Q: The binder, a 90-residue miniprotein, covers a surface of loops and helices on a PrcB C-terminal domain-containing protein from Flavobacterium.

Target: MKNILILFIVFTFFCCKPKNEDFKFYECEFLFSEVAGNPFDSIDKYNKWVDNKQDAINLKVHFNDLELNKRNLDSLYKTKAQYFFIIGGGGIWVQAKNCRAEIKNDTLFIIYKPKWNREPVGEAASTMICMELDKTKYPNYRELTIDYIQE

Starting binder: MKVEADGIEVDAESEMEGDKLVVRAKVKFEGEEKDLEFVYSRMYLYMAEDDDVKKSGIVELPDELIVVVVTLSKEDGEYKVEVEAVKFKL

A model of the two together, with the target as the first chain:
Amino acid sequence: MKNILILFIVFTFFCCKPKNEDFKFYECEFLFSEVAGNPFDSIDKYNKWVDNKQDAINLKVHFNDLELNKRNLDSLYKTKAQYFFIIGGGGIWVQAKNCRAEIKNDTLFIIYKPKWNREPVGEAASTMICMELDKTKYPNYRELTIDYIQE
Amino acid sequence: MKVEADGIEVDAESEMEGDKLVVRAKVKFEGEEKDLEFVYSRMYLYMAEDDDVKKSGIVELPDELIVVVVTLSKEDGEYKVEVEAVKFKL
């Protein structure tokens, strides 16, 4: 019994790929003026790099984890860059905890595992997610192509 | 329910309105009051059966932001709503 449980736990652990510590994912929001209209009309407007305090302040970035909002932005952007993106809808929900990143060649792949509503309710549930990158390890991050892989 | 932090008082109530759970929060700071509304449609209610579902909103002040986070969870067959707030300087 105990040996079977231990083997099952180890097997489950081997089937789960560990997340790369250089990339962290958080759920977040921008505050946009009424000039933007429907935020989904121009998704490229929201999918962008933020790597300095002034841009973060201008966009009024805020996080669903309150402690992340308390971080010193000057210190943060010394070593981090952030890529914000909208994902989900069409009966799927994407959580930040189910995202990871891999770089292959010149492409940064955002790999996500969505949740499905087996009984669709006809409502889109889009999420804005922040991918926080260690830019000291990836100084050319702005030159990467961003692509998505659904698992 | 009432939450106080950093001179902020948030008084929030939740109510099922049809098939949606609506959380209405009154955010009080320095004699001002602002209202926030968070809607958990049927899709979000299904999500809450497996994991906590967070939504956030802000109240803009001249030099600061108030961030309000609502957490929806399902415990023992009942929906539970928790509210937290923080203020930070721009």

How do they meet?

A: The binder's helix lies against the target's Trp93 and Asn117 to Ala125, while its strands cover His62, Asn64 and Leu66. All structures and outcomes here are computed predictions, untested by experiment. Each design is compared with its parent, the best so far.

Q: Consider changing the binder's tyrosine 44 to histidine. Does that raise, lower or preserve predicted binding?

A: It preserves it. The smaller ring only grazes the target's Ala125, where tyrosine packs, so that contact seems dispensable.

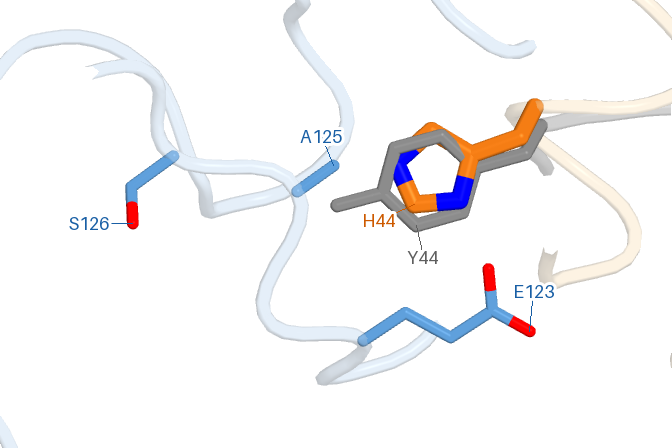
Tyrosine 44 to histidine near Glu123 and Ala125, with the old side chain gray, the new one orange and target residues blue. The close-ups each come from a single predicted structure, whose polar contacts are dashed; the text follows the consensus of the predictions, so the two can differ.

Q: Could methionine 43 to leucine give a tighter hold?

A: No, the predicted hold stays similar. Leucine, also hydrophobic, keeps the packing on the target's Asn117 and Val121 and adds Ala124 and Ala125, without evident benefit.

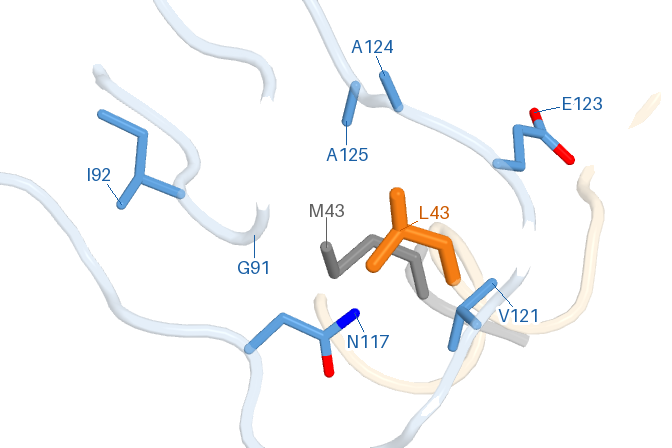
Methionine 43 to leucine among Asn117, Val121, Ala124 and Ala125.

Q: Is the lysine 55 to arginine design a poorer binder than the parent?

A: No, it is predicted to bind far better, and becomes the parent. On this strand, lysine brushes the target's Asn64, while arginine brushes both Asn64 and Glu29. The backbones of the binder's Lys54 and Ser56 gain hydrogen bonds to Asn64. The strand may sit better, though these contacts hardly explain so large a gain.

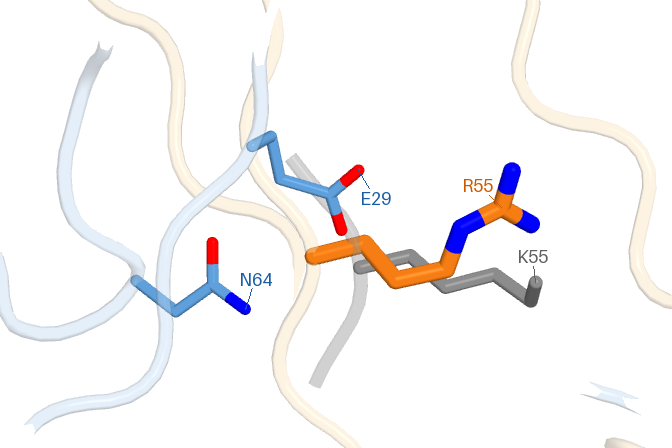
Lysine 55 to arginine beside Glu29 and Asn64.

Q: How do glutamate 49 to aspartate, glutamate 84 to isoleucine and lysine 89 to arginine together alter recognition?

A: Predicted recognition worsens sharply, and no reliable bound arrangement emerges. In the parent, Glu84 packs on the target's Leu66, while the other two touch the target only lightly. No single replacement can be blamed.

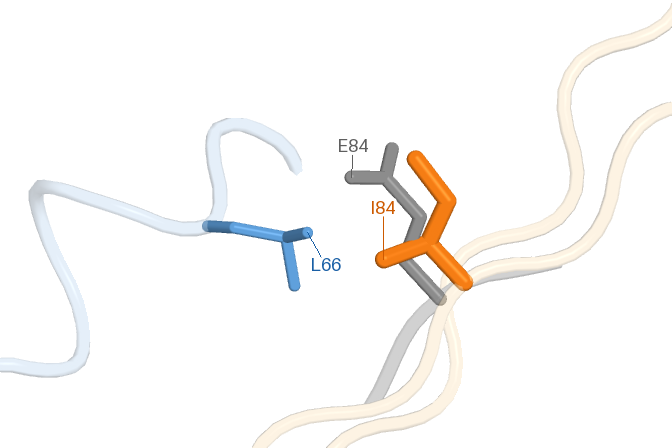
Glutamate 84 to isoleucine beside Leu66.

Q: Describe binding with glutamate 49 to aspartate, lysine 54 to glutamine and lysine 89 to alanine.

A: It is expected to bind much as the parent does. Asp49 still skims the target's Arg118, Gln54 keeps the backbone hydrogen bond to Asn64, and Ala89 makes one to Asn69. Since Asp49 is tolerated here, the previous loss more likely involves position 84 or 89.

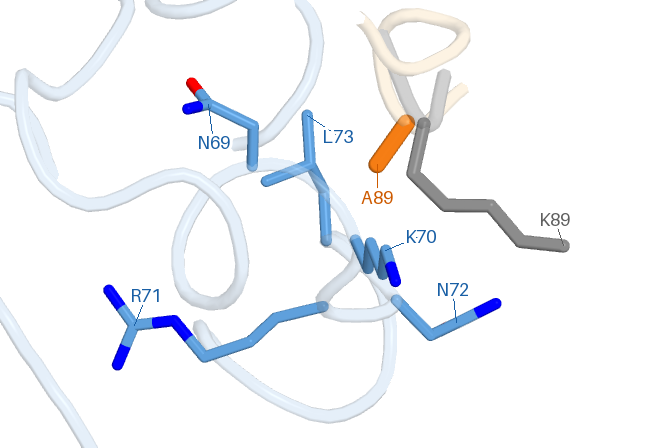
Lysine 89 to alanine near Asn69, Lys70 and Leu73.

Q: Consider valine 69 to glutamate. What happens to predicted binding?

A: It falls steeply, leaving no credible placement for the binder. Valine packs on the target's Asn64 and Leu66. Glutamate probably forces a charge against the leucine, where shedding water is costly.

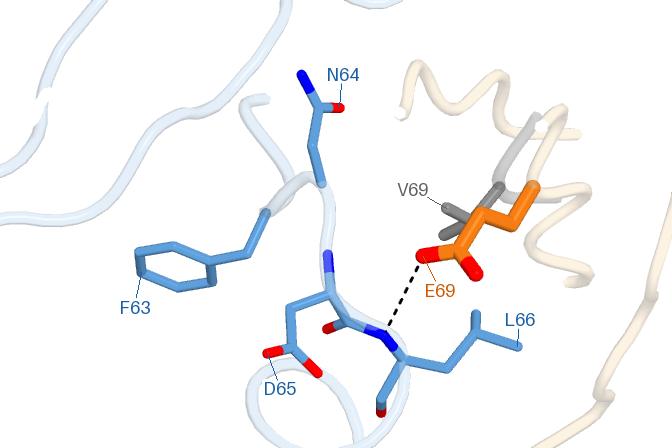
Valine 69 to glutamate beside Asn64 and Leu66.

Q: Could methionine 47 to lysine tighten the hold?

A: No, the modelled hold is similar. Both pack on the target's Trp93, with lysine's hydrocarbon stem plausibly standing in for methionine.

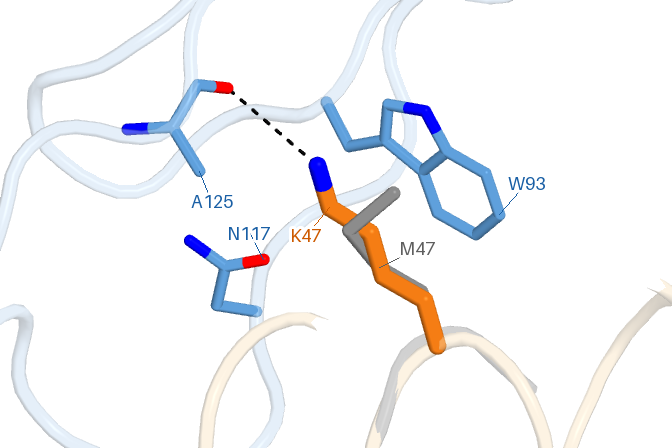
Methionine 47 to lysine against Trp93.

Q: Is the methionine 47 to serine design a poorer binder?

A: Yes, it is predicted to be poorer. Serine still meets the target's Trp93, but may be too small to cover the ring well. The binder's Asp51 also loses its hydrogen bond to the target's Gln95.

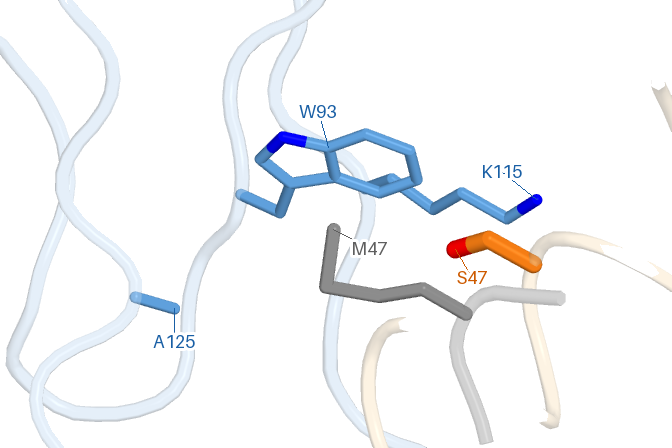
Methionine 47 to serine near Trp93 and Lys115.

Q: How do methionine 43 to arginine, lysine 54 to arginine and valine 67 to lysine alter recognition?

A: It is predicted to worsen greatly, with no dependable pose. In the parent, Met43 packs on the target's Asn117, Val121 and Ala125, Val67 packs on His62 and Asn69, and Lys54's backbone bonds to Asn64. Charging two hydrophobic packing positions is a plausible cause, though the replacements are not separated.

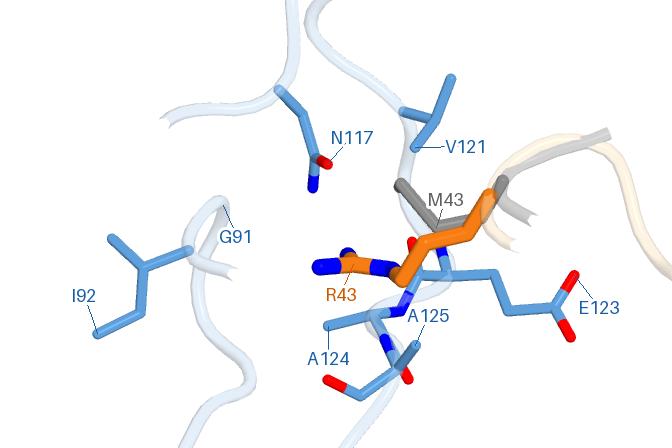
Methionine 43 to arginine, laid onto the parent's pose near Asn117, Val121 and Ala125.

Q: Describe binding with tyrosine 44 to glutamine, tyrosine 46 to arginine and methionine 47 to asparagine.

A: It is predicted to bind more tightly, and all three carry forward. Arg46 forms a salt bridge with the target's Glu119, which tyrosine hardly reaches. Asn47 still packs on Trp93, while Gln44 gives up most contact with Ala125. The charge pairing may help, but the credit belongs to the set.

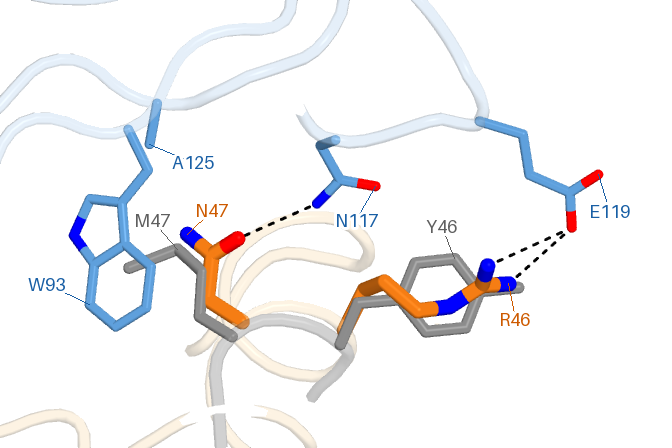
Tyrosine 46 to arginine and methionine 47 to asparagine near Glu119 and Trp93.

Q: Consider phenylalanine 88 to methionine. Does predicted binding rise, fall or hold?

A: It rises, making this the parent. The ring only skims the target's Val61, Asn69 and Leu73, whereas methionine packs on Asn69, perhaps because it can flex to fit. The binder's Ser56 gains a backbone hydrogen bond to the target's Glu29. Arg46 loses its salt bridge, which therefore seems inessential.

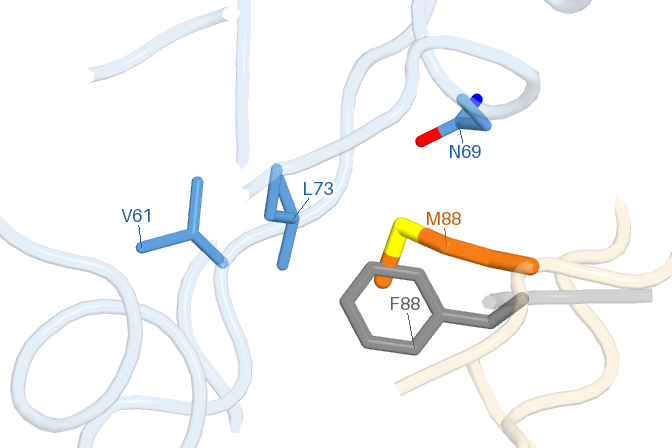
Phenylalanine 88 to methionine near Val61, Asn69 and Leu73.

Q: Could alanine 85 to valine strengthen the hold?

A: No, the computed hold stays similar. Both side chains scarcely reach the target's Leu66, so the added bulk apparently contributes little.

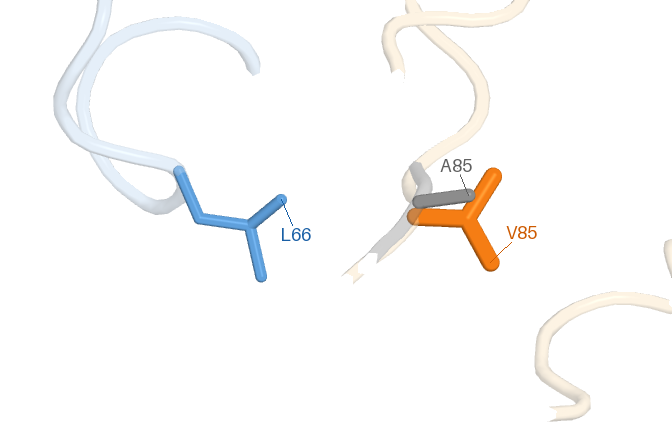
Alanine 85 to valine near Leu66.

Q: Is the design with methionine 43 to tyrosine, aspartate 51 to valine and valine 69 to threonine a poorer binder?

A: Yes, far poorer in the prediction, with no convincing complex. The parent's Asp51 packs on the target's Trp93, hydrogen bonds to Gln95 and pairs with Lys97, and valine cannot supply those polar links. Tyrosine may also crowd the target's Val121, and threonine brings a hydroxyl toward Leu66. Any of these could contribute.

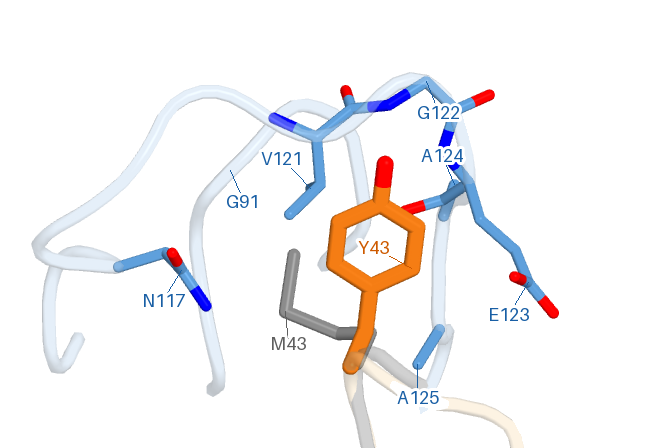
Methionine 43 to tyrosine, laid onto the parent's pose near Asn117, Val121 and Ala125.

Q: How do asparagine 47 to aspartate, serine 56 to alanine and leucine 90 to phenylalanine alter recognition?

A: Predicted recognition worsens. Asp47 gains links to the target's Gln95 and Lys115, but the binder's Asp51 loses its contacts with Gln95 and Trp93. Ala56 lacks serine's hydrogen bonds to Asn64 and Glu29, and Phe90 still packs on Ile57 but drops the backbone bond to Lys53. Together, the losses appear to outweigh the gains.

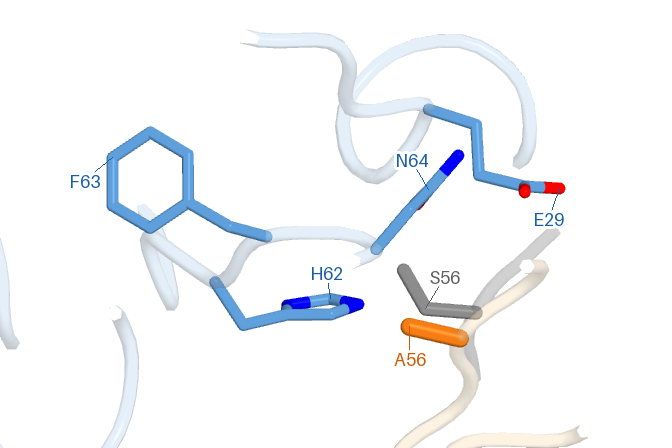
Serine 56 to alanine near Glu29 and Asn64.

Q: Describe binding with arginine 55 to isoleucine.

A: It is expected to match the parent, which stays. Arginine by now forms a salt bridge with the target's Glu29, while isoleucine merely brushes Asn64. Positive charge here thus seems unnecessary, and is a doubtful explanation for arginine's earlier gain.

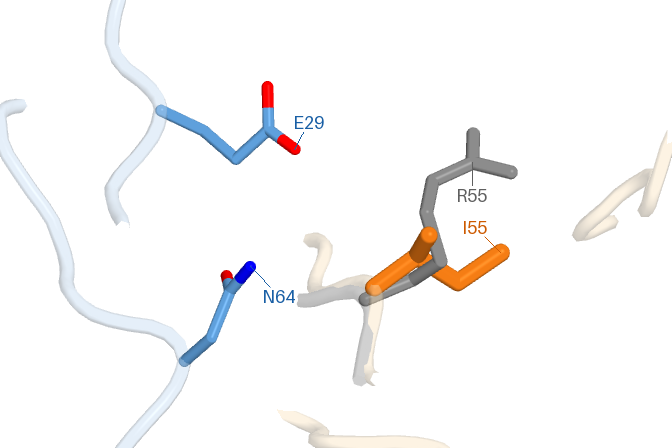
Arginine 55 to isoleucine beside Glu29 and Asn64.

Q: Which design is best overall?

A: The one carrying Gln44, Arg46, Asn47, Arg55 and Met88, predicted to bind far better than the start.

Its sequence: MKVEADGIEVDAESEMEGDKLVVRAKVKFEGEEKDLEFVYSRMQLRNAEDDDVKRSGIVELPDELIVVVVTLSKEDGEYKVEVEAVKMKL

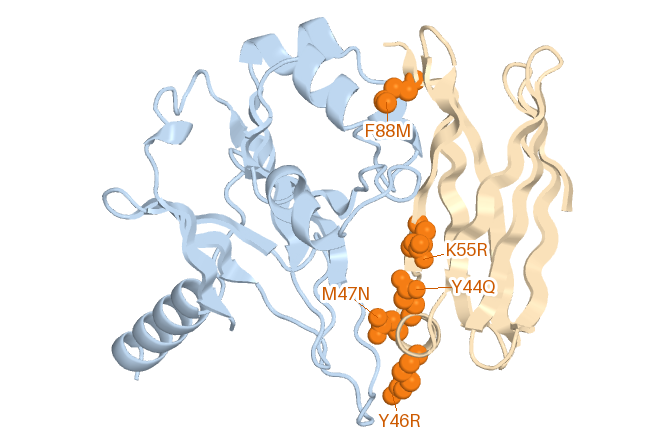
The final complex, with the target pale blue, the binder pale orange and the changed side chains as orange spheres.

Q: What does this target want from a binder?

A: Along the binder's strands, the predictions favor hydrogen bonds from positions 54 and 56 to the target's Asn64, valine at 69 against Leu66, and flexible methionine at 88 against Asn69. Arginine at 55 beats lysine, though isoleucine later serves equally.

On the helix and adjoining loop, they favor methionine or leucine at 43 against the target's Val121, and methionine, lysine or, in combination, asparagine at 47 on Trp93. Asp51 seems worth keeping for its links to the target's Gln95 and Lys97, while binder positions 44 and 85 look tolerant.

They disfavor glutamate at 69 and serine at 47. Charges at 43 and 67, tyrosine at 43, and removal of Asp51, Ser56 or Glu84 are also suspect, though each appears only alongside other replacements.